An exposed leucine stands out on the target, a radical SAM protein from Enterobacteriaceae. It projects from a helix, and both greasy and charged side chains of a 74-residue starting minibinder gather around it.

Target sequence: MTGRQDIVVTNDQIQIIVNHQNSQQPQQLYRNLQRLGLRYVHFIPLLESDGNGVLTADSLCSADWGRFLNSVFDIWVREDIQRISVRIFDETLQHWCERRKYAETPDTTLLSAECQMCSFLRFCRGGCPEHRDSRGRNRLCEGYQAFFNYTSPHMRVMRDLLKQHRSPEELMAMLR

Starting binder: MKRRFSKKALIEELIILLIMGKPDAFRKYSVYEVKGISDEEIRRILREDLQLSEETIDRFVEEIKKNAGEEAEQ

The predicted pose of the binder on its target:
């Protein structure tokens, strides 16, 4: 009985499908990535339904997703800004730096009315379409909100440094 | 997709175990499977099949050998 392949490593990039089990030790996981010299990391949360539409036991719950991301971010923001690319961290910072309206993208108009009024919409953009429920809400919404809330003070400092043509890695020195 | 070469599949699995931090599984798996694969063959697999940089290859080889060497202490 062969399990699904949750980790793909190629070209110094790693893609990790984050599930219930591997989300429980985020610091150990990230420290291992650091030790192995991987420079590009893409975390993909697992949401898997059985034949009745019920999420499997391997699926990641929203609270665990938020805790996973925040635990990894705590290490990354202190040690690895501009040294290791973590895709969701880079994308979130990019969105903090953008001045364009996000509600104008066509895909956001298919989201629930609740999402369209959400102050975090410009960051989450509704998440992966495959992770949305029938009302257009990301099933991991609470986890993403916890992440955006938790990281926003640091992201704003990095944005402000970039606006001044300074490296966001200066934040690492400030946090020592 | 099924792998036809056990050495490549072995190296890939060892990397996964290192990333997941499962030292007991790594030691048991590596004791029986990694013997007989030269450093150069491991490096070739990492370079050609996984397209890793020389820096990353060095770190993986170090970690593989370190964790496999623990079997010799018994």

None of these binders has been made or assayed; structures and outcomes alike are computed. Every mutation is made in the working design, meaning the best binder so far.

Problem: Is the Leu52→Ser variant predicted to bind less well than the starting design?

Solution: No, comparable binding is predicted, and the working design stands. This loop leucine rests on target Thr10, whereas serine only grazes target Asp12. The lost packing appears to cost little.

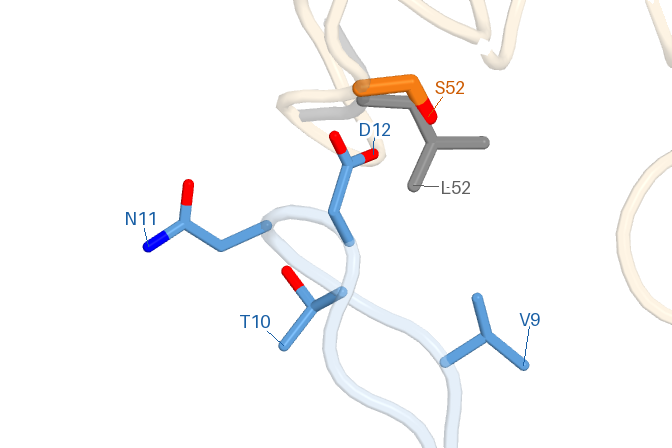
Leu52→Ser near target Thr10 and Asp12, with the old side chain gray, the new one orange and target residues blue. Only one of the repeated predictions is pictured each time, with dashes for its possible hydrogen bonds; a bond that most other predictions lack is treated as absent in the text.

Problem: True or false: Phe60→Tyr would outperform the working design.

Solution: False, it is predicted to underperform, so phenylalanine stays. From helix 4, its ring lies against target Leu36 and Leu38. Tyrosine yields no reliable binding arrangement, perhaps because its hydroxyl is poorly accommodated among these nonpolar neighbours.

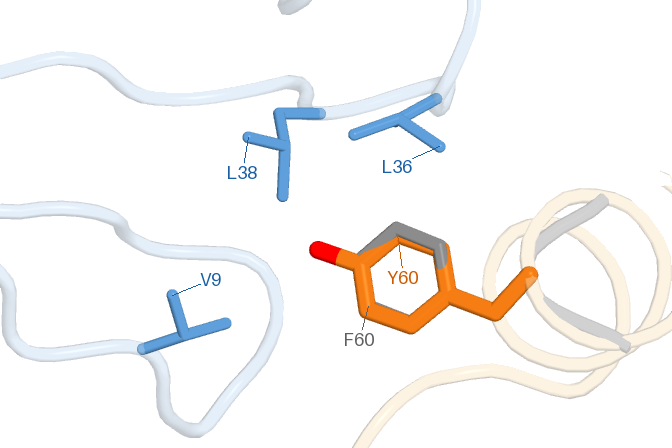
Phe60→Tyr beside target Val9, Leu36 and Leu38.

Problem: Can Met20→Leu be expected to out-bind the working design?

Solution: Yes, it is predicted to, and Leu20 is carried forward. Methionine in helix 1 touches target Ile7 and Asn22, while leucine keeps only the Ile7 contact. A less flexible hydrophobic side chain may settle more readily against that strand residue.

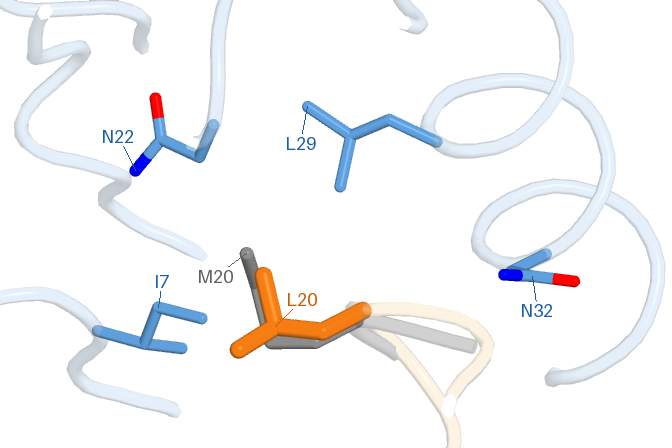
Met20→Leu with target Ile7 and Asn22.

Problem: Would one expect Gly21→Pro to weaken binding?

Solution: No, similar binding is expected, and glycine remains. This loop glycine brushes target Gln28 and Asn32. Proline sits against target Gln25 and Gln28, and binder Phe60 gains contact with target Leu38, but the added packing brings no clear advantage.

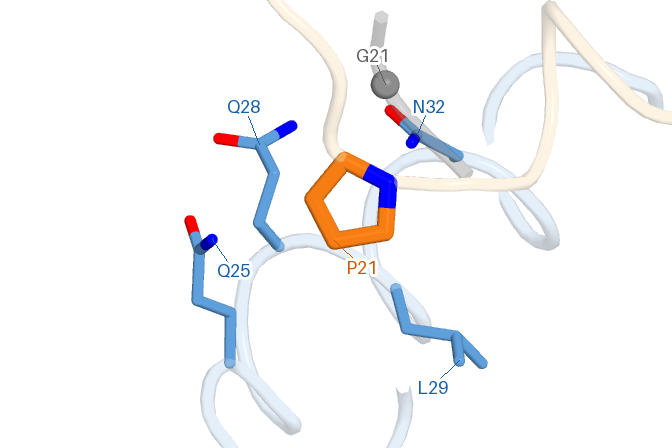
Gly21→Pro near target Gln25, Gln28 and Asn32.

Problem: True or false: Glu13→Leu is predicted to bind better than the working design.

Solution: False, predicted binding is weaker, and the variant is dropped. In helix 1, a salt bridge to target Arg4 gives way to packing against target Met1, and binder Glu63 stops packing against target Arg35. The greasy contact seems a poor exchange for the charge pair.

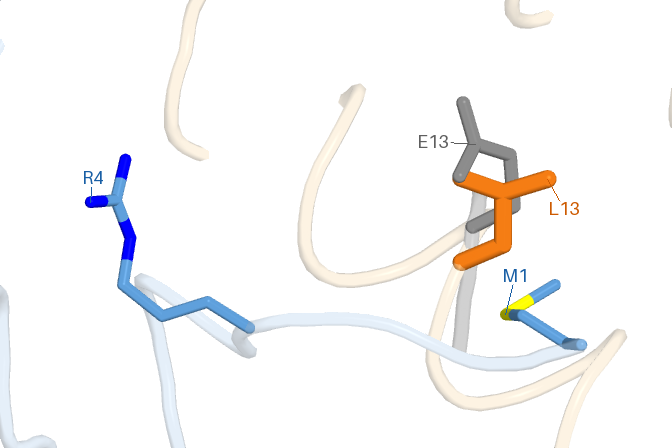
Glu13→Leu with target Met1 and Arg4.

Problem: Can Leu20→His be expected to out-bind the working design?

Solution: No, it is predicted to fall far short, so leucine is retained. Leucine meets target Ile7, whereas the histidine variant cannot be placed with confidence. A polar ring probably suits this hydrophobic spot less well than either leucine or methionine.

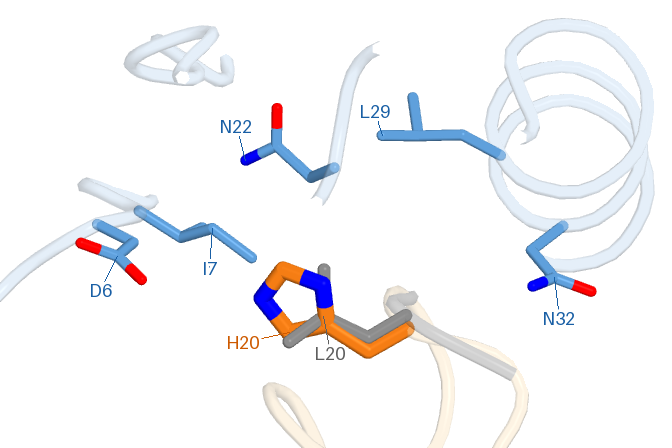
Leu20→His near target Ile7, Asn22 and Leu29.

Problem: Is weaker binding expected from Gly21→Ala?

Solution: Yes, much weaker binding is predicted, and glycine stays. Its light touch on target Gln28 and Asn32 is replaced by an uncertain placement of the whole binder. The contacts do not explain this, and simple crowding is doubtful because the larger proline is tolerated.

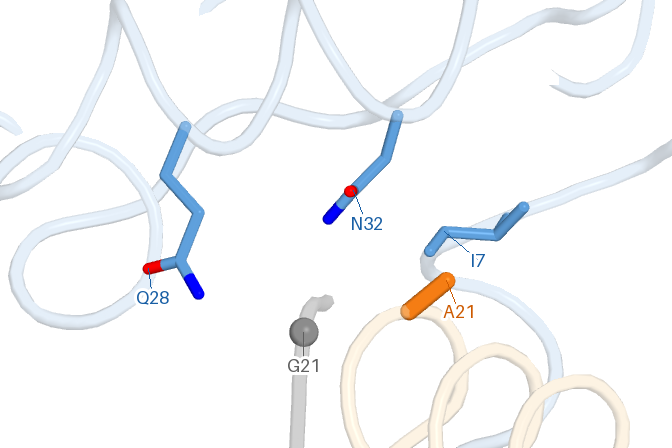
Gly21→Ala laid onto the earlier design's pose, near target Gln28 and Asn32.

Problem: True or false: Glu63→Asp would outperform the working design.

Solution: False, it is computed to underperform and is not kept. Both helix 4 acids form a salt bridge with target Arg35 and touch target Leu36, but only glutamate also packs along the arginine. Its extra methylene may supply useful reach.

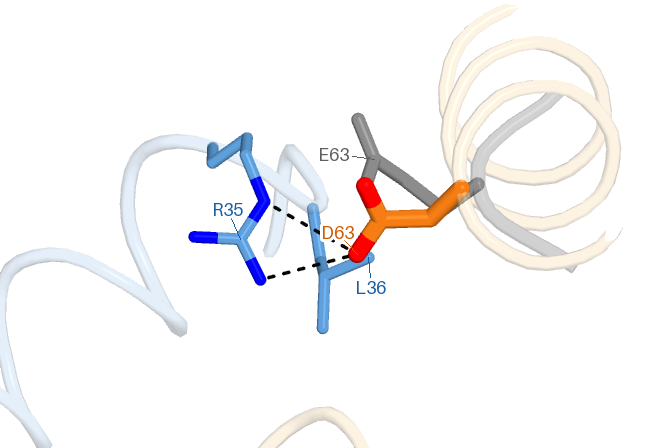
Glu63→Asp beside target Arg35 and Leu36.

Problem: Can Ser53→Tyr be expected to bind more tightly than the working design?

Solution: No, its predicted binding falls short, so serine remains. This loop serine hydrogen-bonds to target Asp12 through both backbone and side chain. Tyrosine instead leans on target Asp12 and Arg39. Meanwhile binder Leu52 reaches target Val9, and binder Glu63 loses its packing against target Arg35. The new contacts apparently cannot replace the hydrogen bonds.

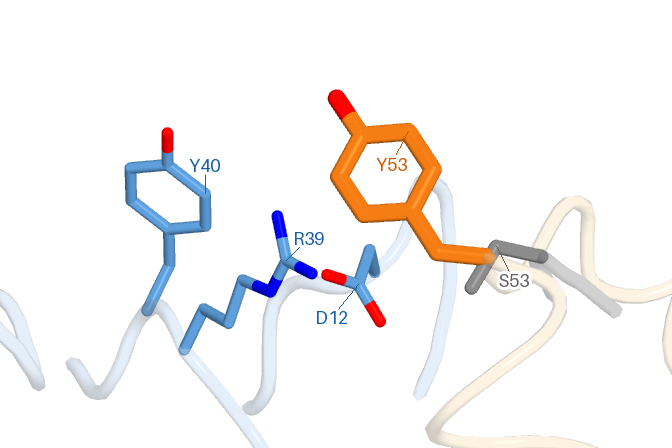
Ser53→Tyr with target Asp12, Arg39 and Tyr40.

Problem: Is Ile19→Val expected to bind less well than the working design?

Solution: No, better binding is predicted, and Val19 joins the working design. This helix 1 position gives up target Ile7 and Leu36 but keeps target Ile14 and Leu33, along with its backbone hydrogen bond to target Asn32. Binder Phe60 also picks up target Leu38. The smaller side chain may let the surrounding surfaces seat more comfortably.

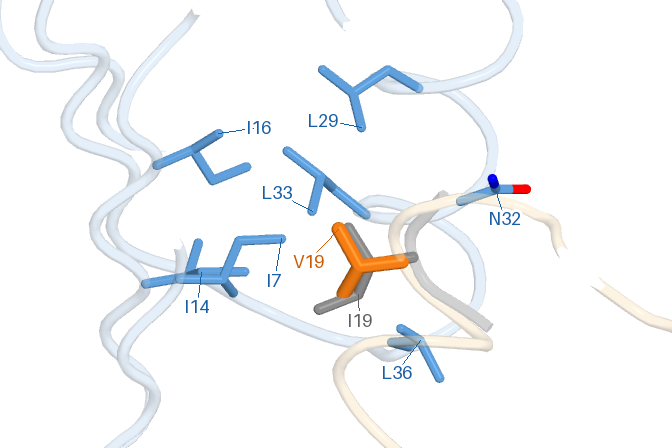
Ile19→Val among target Ile7, Ile14, Asn32, Leu33 and Leu36.

Problem: True or false: Glu55→Leu would improve on the working design.

Solution: False, modelled binding declines, and glutamate is kept. From helix 4 it forms a salt bridge with target Arg39, while leucine finds no lasting partner. Binder Arg59 gains a hydrogen bond to the backbone of target Gln34, but binder Phe60 loses target Val9, Leu36 and Leu38. Both the missing charge pair and the lost packing may contribute.

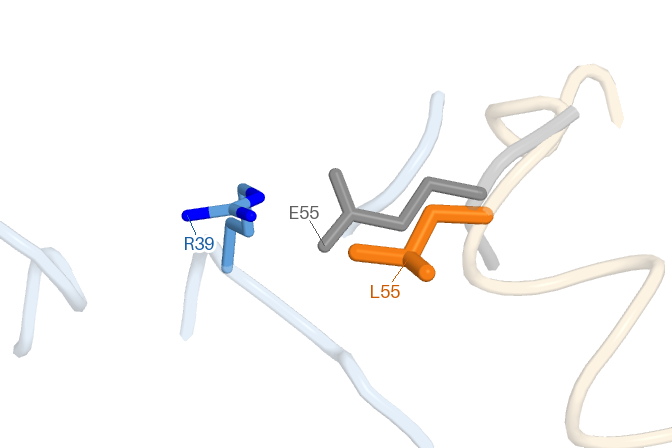
Glu55→Leu near target Arg39.

Problem: Can Val19→Leu be expected to out-bind the working design?

Solution: No, it is predicted to bind far more weakly, so valine stays. Valine nestles against target Ile14 and Leu33, but leucine gives no dependable complex. Shape is a plausible cause: valine and isoleucine both branch next to the backbone, whereas leucine carries its bulk farther out.

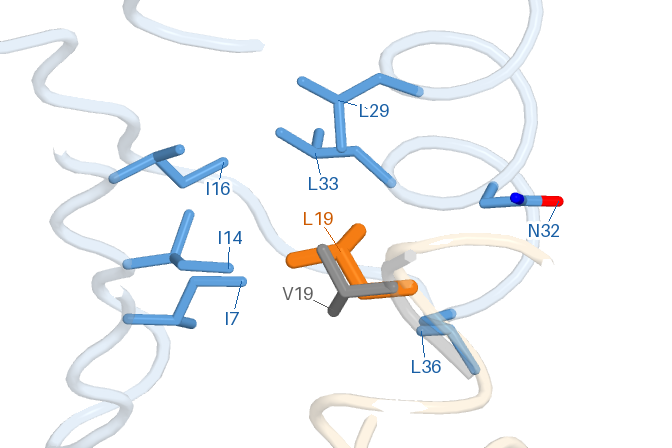
Val19→Leu among target Ile14, Asn32 and Leu33.

Problem: Would one expect Thr56→His to reduce binding?

Solution: Yes, weaker binding is expected, and the variant is set aside. Like threonine at this helix 4 position, histidine hydrogen-bonds to target Asp12. It adds packing against target Asp12 and Gly37, plus a hydrogen bond to that glycine's backbone. These gains leave the decline unexplained.

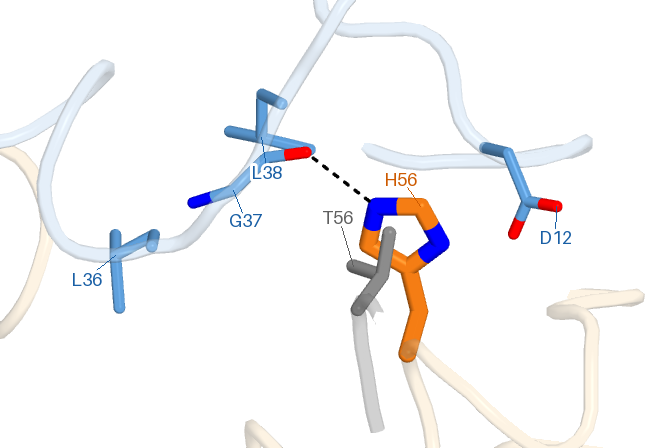
Thr56→His beside target Asp12 and Gly37.

Problem: True or false: Gln51→Lys/Thr56→Val would outperform the working design.

Solution: True, it is predicted to bind better, and both mutations are carried forward. At loop position 51, a hydrogen bond to target Asn11 becomes a packing contact. Binder Val56 trades threonine's hydrogen bond for packing against target Asp12 and Gly37. Elsewhere, binder Leu52 gains target Val9, and binder Arg59 hydrogen-bonds to the backbone of target Arg35. The fit may be snugger, but neither mutation can be credited alone.

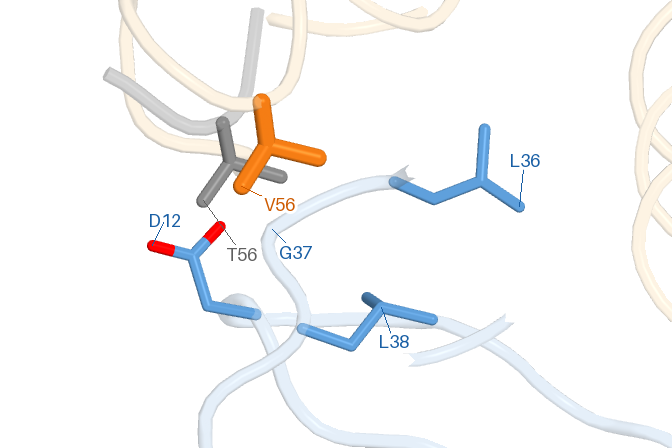
Thr56→Val with target Asp12, Leu36, Gly37 and Leu38.

Problem: Can Ser53→Arg/Phe60→His be expected to out-bind the working design?

Solution: No, its computed binding falls far short, and neither mutation is kept. Serine hydrogen-bonds to target Asp12 and phenylalanine covers target Val9 and Leu36, while the variant has no trustworthy placement. Added bulk in the loop, a polar ring on the hydrophobic patch, or both could be responsible.

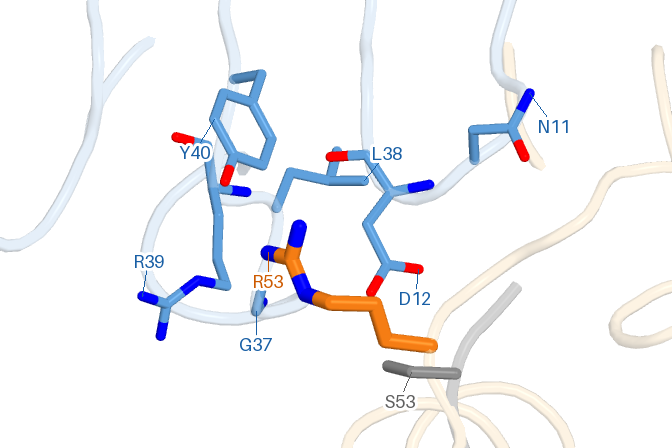
Ser53→Arg laid onto the earlier design's pose, near target Asp12 and Arg39.

Problem: Is Glu12→Gln/Ile16→Thr predicted to bind less well than the working design?

Solution: No, comparable binding is expected, leaving the working design unchanged. In helix 1, binder Glu12 has no steady target partner, and glutamine just brushes target Gln5. Binder Ile16 rests on target Ile7, which threonine hardly reaches. Binder Glu55 gains a salt bridge to target Arg39, possibly offsetting the lighter packing.

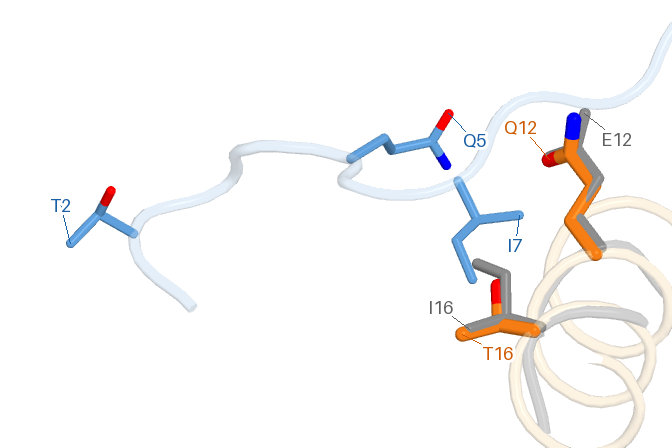
Glu12→Gln/Ile16→Thr near target Thr2, Gln5 and Ile7.

The best design overall carries Ile19→Val/Met20→Leu/Gln51→Lys/Thr56→Val. It is predicted to bind far better than the starting design, and its interface is modelled with confidence.

Final binder: MKRRFSKKALIEELIILLVLGKPDAFRKYSVYEVKGISDEEIRRILREDLKLSEEVIDRFVEEIKKNAGEEAEQ

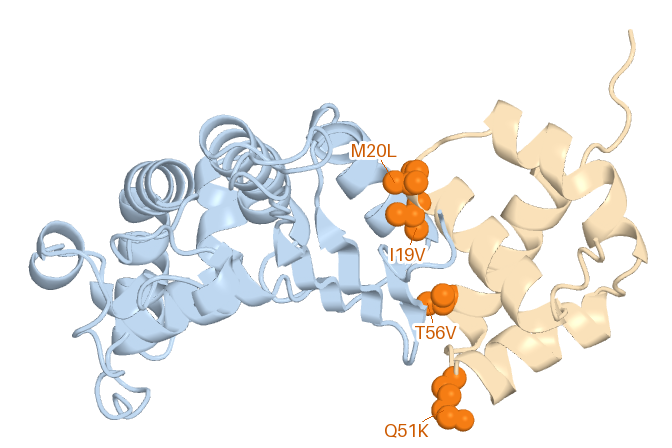
The final complex, with the target pale blue, the binder pale orange and side chains that differ from the start shown as orange spheres.

For this target, the predictions favor well-fitted hydrophobic side chains at the centre of the interface. Binder position 19 does best with a compact, branched valine against target Ile14 and Leu33, position 20 with leucine against target Ile7, and position 60 with phenylalanine over target Val9 and Leu36.

Around that centre, they favor binder Ser53 for hydrogen bonding to target Asp12, and glutamates at binder positions 13, 55 and 63, within reach of the target's arginines. Binder Lys51 and Val56 are favored as a pair against the target's loops, while positions 12, 16 and 52 appear more forgiving.

The predictions argue against histidine at binder position 20, tyrosine at 60, leucine at 19 and alanine at 21. They also disfavor bulky rings at 53 or 56, replacing the glutamates at 13 or 55 with leucine, and shortening the one at 63. Added contact alone does not ensure better predicted binding here, and the shape and polarity of each side chain seem to matter more.